The target was the RQC P-site tRNA stabilizing factor from Helicobacter, and the binder was a 117-residue nanobody. The site spanned a helix, neighboring strands and their connecting loops.

Target: MRIDKFLQSVGLVKRRVLATDMCNVGAVWLNGSCAKASKEVKAGDTISLHYLKGIEEYTILQIPALKNVPRKDTHLYIAPKTKE

Starting nanobody: QLQLVESGGGLVQAGGSMRLSCAASGSIEGYLMGWHRQAPGKQRELVAAIRSSHTSYDDSVKGRFTISRDNTKNTVYLQMNSLKVEDTAVYYCARYDIDRDYLQKYWGQGTQVTVSS

Backbone model:
């Protein structure tokens, strides 16, 4: 699954177009490096989102089969990393 | 209002080096900053990004370009080594304000880099 679709699917970014724009400006990092929107993600990957208020980091637990994951189920697909 | 001013561009022979500077009118500390470039007839593309000590580079410039910053001068730098004709472009500095439903981009005017063979 493309990282821009993944971000929208699990609700980390509200719209896919915004997730794509974030990749294009270097705000989305995959395993420590900026990711292009087309980069595919897998379980075990670490995503870092560079928001104004801070960097949010997540571990991918599994790739969703659904295009949109219900909010109650997002914990099955991503886990927050500690902000240290 | 935030202003970004690029400088340091010009003409350079292939294999040469050049350092670009981006002076911000306000703080850059804690912000995601980046260098982009736009070649004639192409879209603007990310070259390098920096936030705090975290840096990342487009594959086409890895090992040749280095992004850095000086928070006390509110300045971001791009050191470009081993320049190629393909690096010819207008280079833009940017700051991004990003949230889950919002992305605001602040661009400089750009500085031309021309690499001749």
């Amino acid at each position: 699954m493309r990282i821009d679709k993944f971000l929208q699917s699990v609700g980390l970014v509200k719209r896919r177009v915004l997730a794509t724009d974030m990749c294009n400006v270097g705000a989305v990092w995959l395993n420590g490096s900026c990711a292009k929107a087309s980069k595919e993600v897998k379980a075990g990957d670490t995503i870092s989102l560079h928001y104004l208020k801070g960097i949010e980091e997540y571990t991918i637990l599994q790739i969703p089969a659904l295009k949109n994951v219900p909010r109650k189920d997002t914990h099955l697909y991503i886990a927050p990393k500690t902000k240290e | 209002q935030l202003q970004l001013v690029e400088s340091g561009g010009g003409l350079v022979q292939a294999g040469g080096s050049m350092r670009l500077s981006c002076a911000a009118s306000g703080s850059i500390e804690g912000y995601l900053m980046g260098w982009h470039r736009q070649a004639p007839g192409k879209q603007r593309e990310l070259v390098a990004a920096i936030r705090s000590s975290h840096t990342s580079y487009d594959d086409s410039v890895k090992g040749r370009f280095t992004i850095s910053r000086d928070n006390t001068k509110n300045t971001v730098y791009l050191q470009m080594n081993s320049l190629k004709v393909e690096d010819t472009a207008v280079y833009y500095c940017a700051r991004y304000d990003i949230d889950r439903d919002y992305l605001q981009k602040y661009w400089g005017q750009g500085t031309q880099v021309t690499v001749s063979s």

The nanobody's CDR2 loop lay against the target's Trp29 and His50, while CDR3 covered Met22, Val25, Tyr51 and Leu52. Numbering is sequential along each chain, with no antibody scheme. All structures and mutation effects were computed, not measured.

## Design 1: R51L and I98L

Binder Arg51 touched the target's His50, Gly54 and Ile55 and hydrogen-bonded to Tyr51's backbone, while binder Ile98 met target Met22, Tyr51 and Leu52. Changing both to leucine ranked lower than the start. Leu98 kept its contacts, but hydrogen bonds disappeared at binder positions 51, 56 and 100, a plausible cost that neither mutation can be blamed for alone.

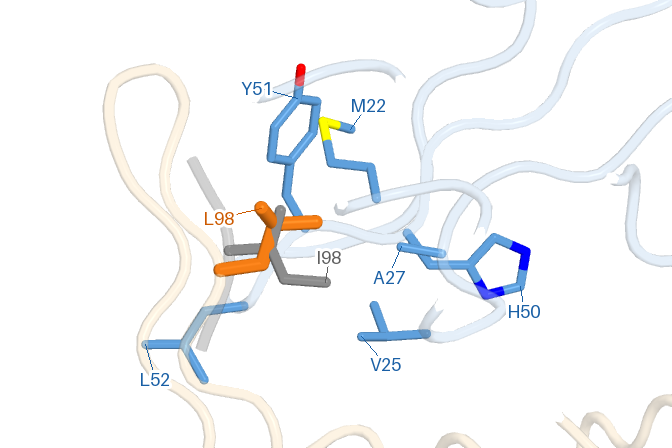
I98L near target Met22, Tyr51 and Leu52, with the old side chain gray, the new one orange and the target's residues blue. Only one of the repeated predictions is pictured each time, with dashes for its possible hydrogen bonds; only those that persist from model to model count as bonds in the text.

## Design 2: R100H

In CDR3, Arg100 formed a salt bridge with target Glu56, touched Tyr51 and bonded to Leu12's backbone. Histidine was predicted to be neutral and was not kept. It lost Leu12 but retained Tyr51 and hydrogen-bonded to Glu56, which apparently sufficed.

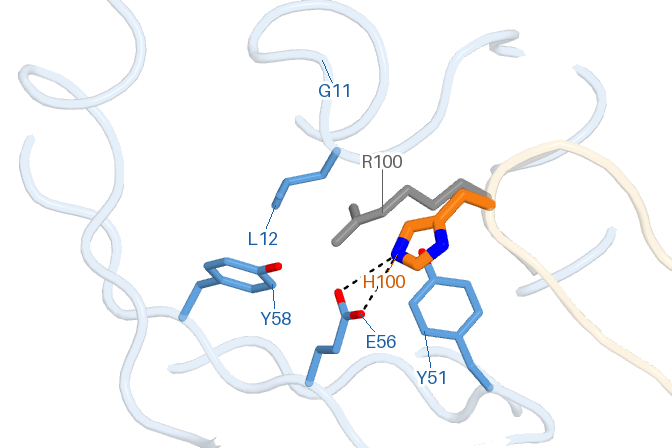
R100H beside target Leu12, Tyr51 and Glu56.

## Design 3: L32V and R100V

Valine replaced both CDR1's Leu32, which rested on target Ala27, and Arg100, the partner of target Glu56. The pair was predicted to destabilize the complex. Val32 only grazed target Val25, and Val100 lost the salt bridge while gaining a backbone bond to target Lys14. Either shortened side chain could have been responsible.

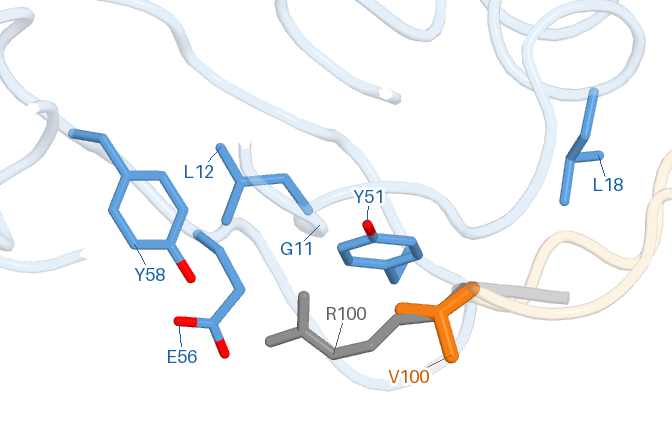
R100V near target Tyr51 and Glu56.

## Design 4: R51S

Binder Arg51, which reached across target His50, Tyr51, Gly54 and Ile55, became serine. The ranking hardly moved, and arginine stayed. Serine touched only His50, suggesting that the longer reach was dispensable in this background.

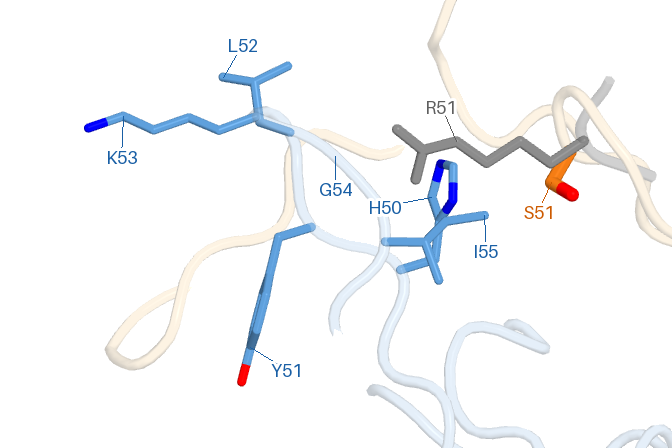
R51S facing target His50 through Ile55.

## Design 5: D97W

CDR3's Asp97 leaned against target Leu52. Tryptophan here was predicted to be deleterious. It met the same leucine and nothing new, so the contacts leave the drop unexplained.

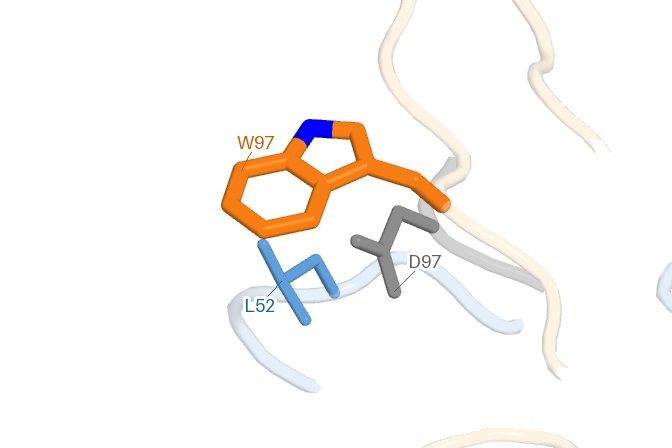
D97W next to target Leu52.

## Design 6: Y102A and L103F

Binder Tyr102 brushed target Leu18, and binder Leu103 covered Asp21, Met22 and Val25 on the target's helix. The double mutant ranked level with the start and was set aside. Ala102 made no steady contact and Phe103 kept Asp21 and Val25, hinting at a tolerant stretch of CDR3.

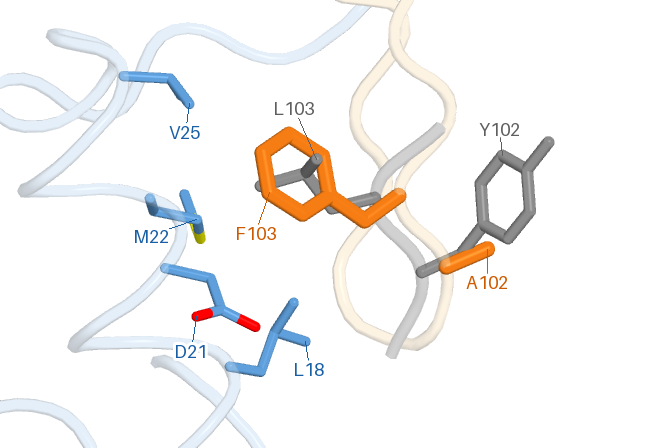
Y102A and L103F along target Leu18, Asp21, Met22 and Val25.

## Design 7: H54R and T55Y

In CDR2, His54 lay against target Trp29, and Thr55 skimmed target Trp29 and Gly32. These mutations ranked higher, and both were carried forward in the best design so far. Arg54 kept Trp29, reached target Ile55 and formed a salt bridge with Glu57, while binder Tyr55 stayed peripheral. The charge pair is the likelier cause, though neither mutation was tested alone.

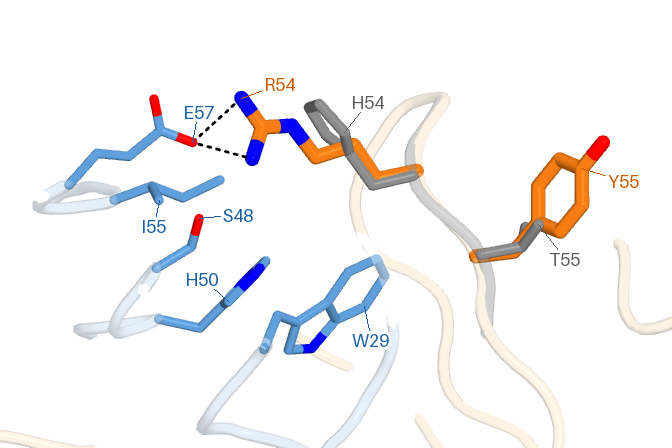
H54R and T55Y near target Trp29, Ile55 and Glu57.

## Design 8: Y96I

Tyr96, early in CDR3, contacted target Val25. Isoleucine was predicted to stabilize the complex greatly and joined the best design so far. It also touched Val25, and some contacts elsewhere were lost. A compact aliphatic group may fit that valine better than a bulky ring, but the contacts alone don't explain the gain.

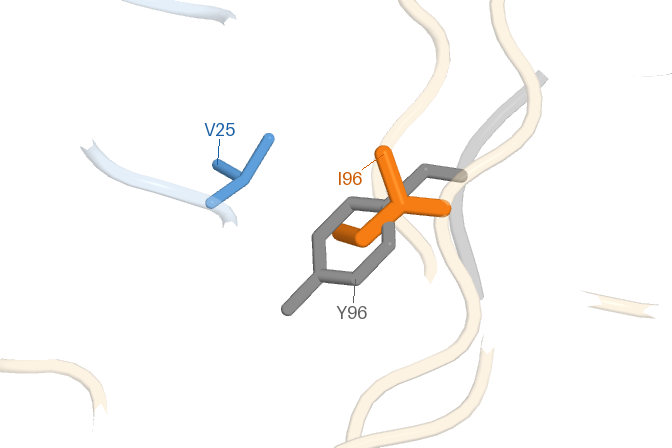
Y96I beside target Val25.

## Design 9: R51Y

Binder Arg51 now touched target His50 and Ile55 and bonded to the backbones of Tyr51 and Leu52. Tyrosine ranked lower than the best design so far. The ring added target Gly54 but lost the Leu52 bond, which may have mattered in this newer background.

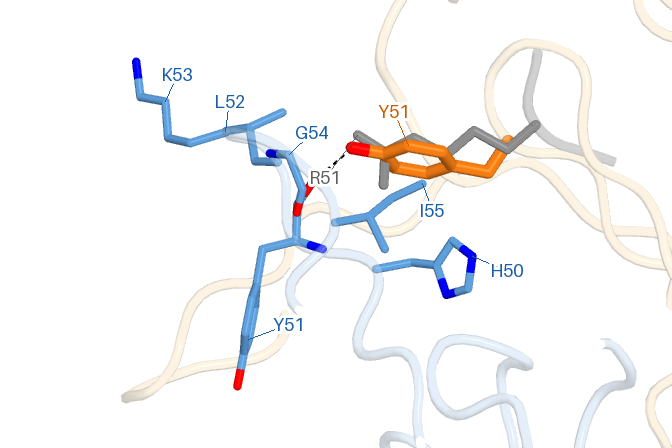
R51Y against target His50, Leu52 and Ile55.

## Design 10: D101N

CDR3's Asp101 made only glancing contact with target Arg15 and Leu18. Removing its charge was predicted to be neutral, and the mutation was dropped. Asparagine stayed loosely near these residues and target Lys14, so the charge probably contributed little.

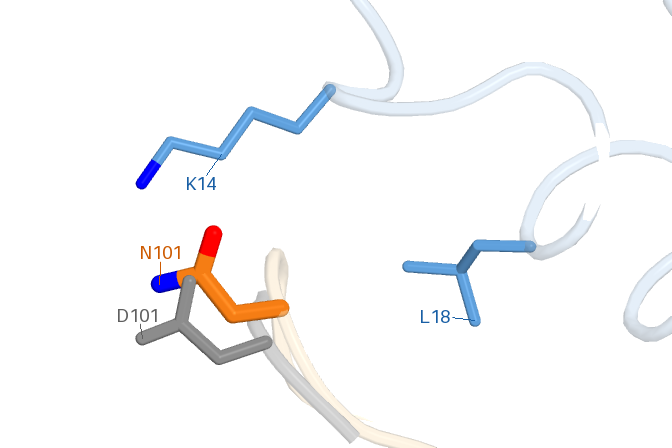
D101N near target Lys14 and Leu18.

## Design 11: S56T

CDR2's Ser56 nestled against target Trp29, Ser33 and Cys34, hydrogen-bonding to the Cys34 backbone. The prediction for threonine was destabilizing. All those contacts survived, leaving no clear cause, although the extra methyl may have crowded a snug spot.

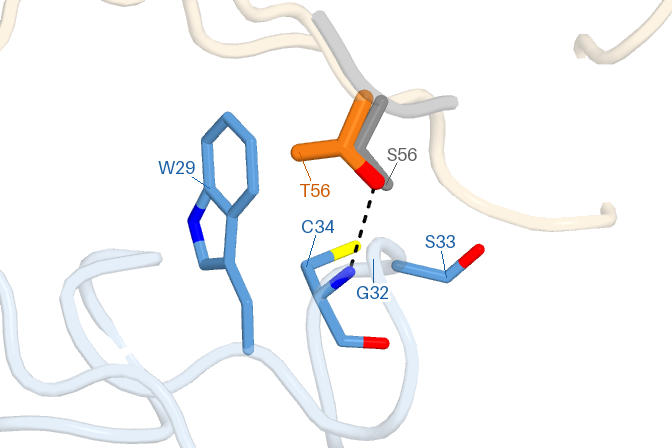
S56T among target Trp29, Ser33 and Cys34.

## Design 12: Y55H

Binder Tyr55 lightly brushed target Trp29 and Gly32. Histidine left the ranking essentially unchanged, so tyrosine remained. The new ring was just as loosely engaged, consistent with a minor role for this position.

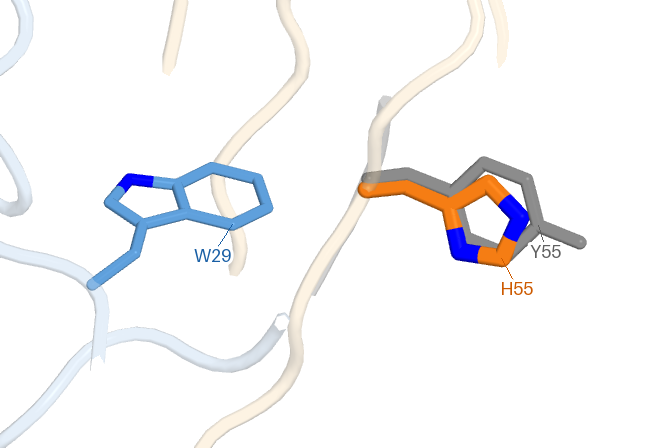
Y55H beside target Trp29.

## Design 13: R54W and D97V

Binder Arg54 touched target Trp29 and Ile55 and paired with Glu57, while binder Asp97 met target Leu52. Making both hydrophobic was predicted to be deleterious. Trp54 added target Ser48 and His50 but gave up the salt bridge, and Val97 still met Leu52. The lost charge pair may explain this, though valine could have contributed.

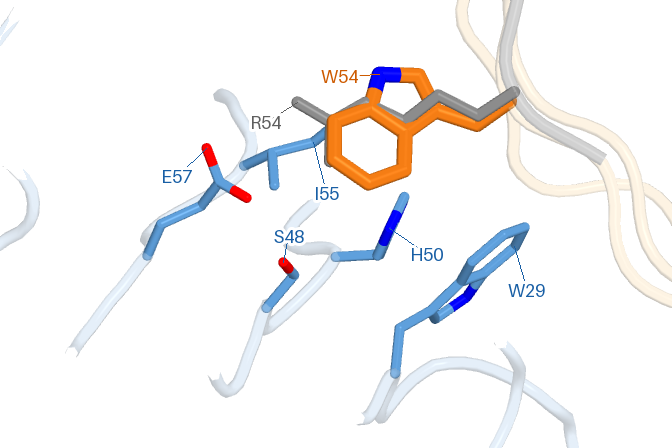
R54W near target Trp29, Ser48, His50 and Glu57.

## Design 14: L32F and L103V

Binder Leu32 sat on target Ala27, and binder Leu103 on target Asp21 and Val25. This design ranked far lower. Phe32 spread over target Gly26, Ala27, Trp29 and His50, while binder Arg51 lost His50. Val103 added target Met22. The larger ring may have displaced its neighbor, but its effect was not isolated.

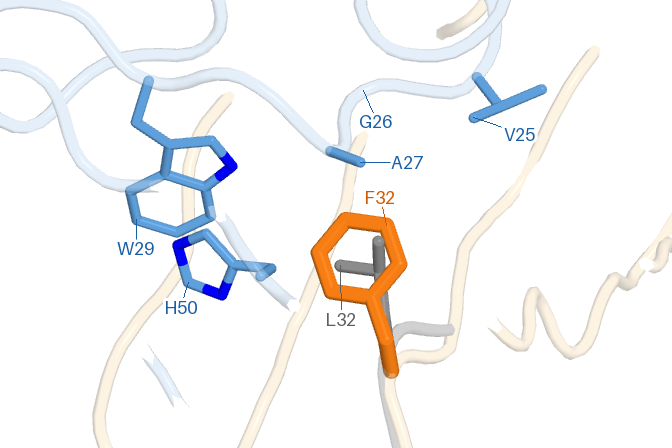
L32F among target Gly26, Ala27, Trp29 and His50.

## Design 15: L32D and S56T

Binder Leu32 covered target Ala27, and binder Ser56 bonded to target Cys34. Together, the mutations were predicted to be strongly destabilizing. Asp32 had no steady partner, and Thr56 touched only Cys34, without the hydrogen bond. Threonine alone had cost less, so placing a charge by nonpolar Ala27 probably added to the damage.

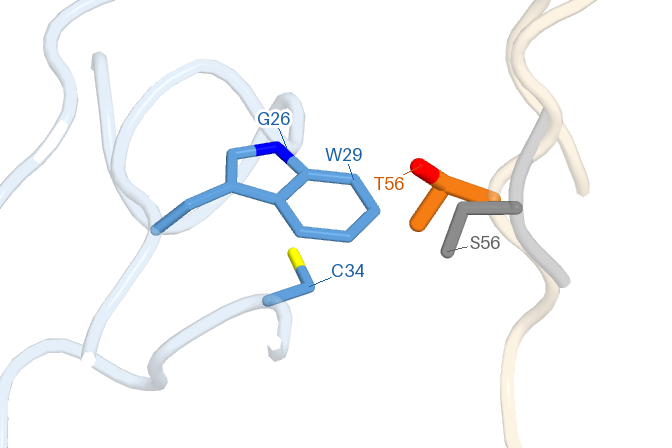
S56T near target Gly26, Trp29 and Cys34, with the old binder laid onto the new pose.

## Design 16: R51K

Lysine replaced binder Arg51, which bonded to the target backbone at Tyr51 and Leu52. The design ranked far lower despite the conserved charge. The Leu52 bond vanished, as did binder Asp97's contact with that leucine. Arginine's branched head may bridge the backbone better, although serine's earlier neutrality suggests that any such need depended on the background.

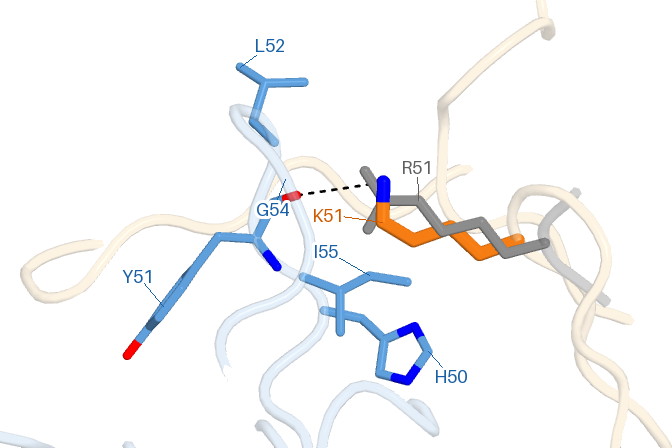
R51K facing target His50, Tyr51 and Leu52.

## Design 17: L32H and R54Y

Binder Leu32 and Arg54, the partners of target Ala27 and Glu57, both became aromatic. The combination was predicted to be deleterious. His32 hydrogen-bonded to target Val25's backbone and Tyr54 to target Lys83. These bonds apparently did not make up for losing the salt bridge, the leucine or both.

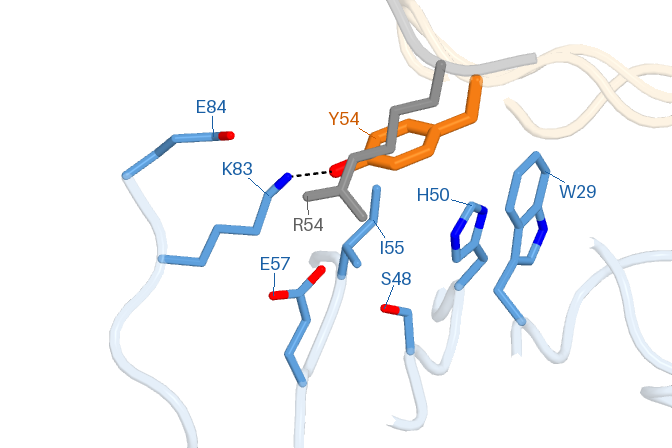
R54Y near target Trp29, Glu57 and Lys83.

## Design 18: D58S and L103F

CDR2's Asp58 formed a salt bridge with target Lys36, and binder Leu103 touched target Asp21 and Val25. The pair was predicted to be neutral and was not adopted. Ser58 lost the bridge, while Phe103 added target Leu18 and Met22. Either the bridge mattered little or the extra packing offset its loss.

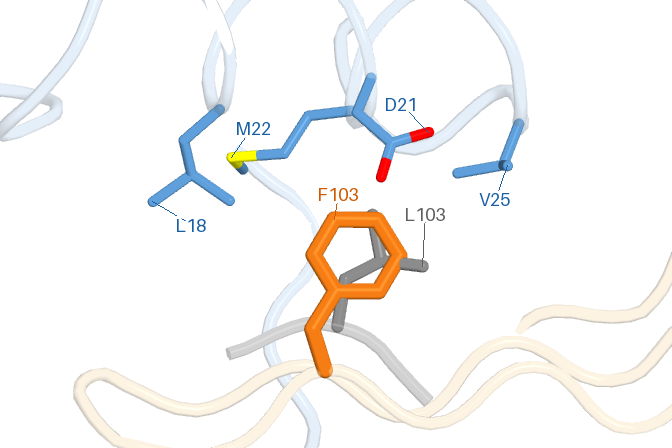
L103F along target Leu18, Asp21, Met22 and Val25.

## What the target favored

The best overall was design 8, which carried H54R, T55Y and Y96I and ranked far above the start, with a confidently predicted interface.

Final nanobody: QLQLVESGGGLVQAGGSMRLSCAASGSIEGYLMGWHRQAPGKQRELVAAIRSSRYSYDDSVKGRFTISRDNTKNTVYLQMNSLKVEDTAVYYCARIDIDRDYLQKYWGQGTQVTVSS

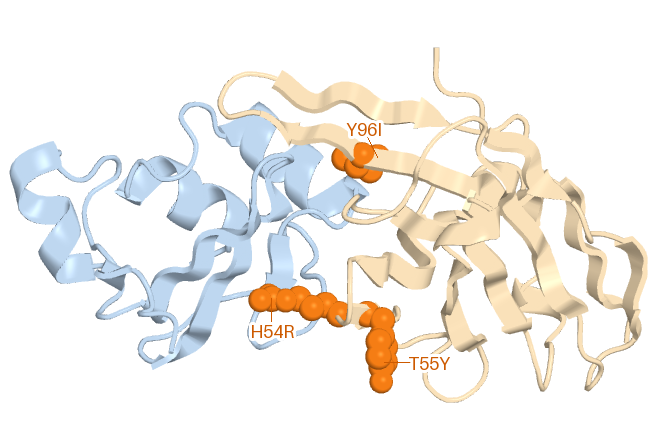
The final complex, with the target pale blue, the binder pale orange and the mutated side chains as orange spheres.

The predictions favored aliphatic side chains on the target's nonpolar patch: binder Ile96 against Val25, the clearest single gain, and binder Leu32 against Ala27. Binder Ile98 added packing and a backbone bond to target Leu52.

Around that patch, they favored arginine at binder position 54 to reach target Glu57, a small serine at 56 against target Cys34 and, in the improved background, arginine at 51 to bond with the target backbone. Position 100 accepted arginine or histidine as a partner for target Glu56, and binder positions 55, 58 and 101 to 103 tolerated some change.

The predictions argued against tryptophan at 97, threonine at 56, and lysine or tyrosine at 51. Every design that replaced Leu32 also ranked lower, though always alongside another mutation. Larger rings often touched more of the target without improving the ranking, so bulk alone was a poor guide.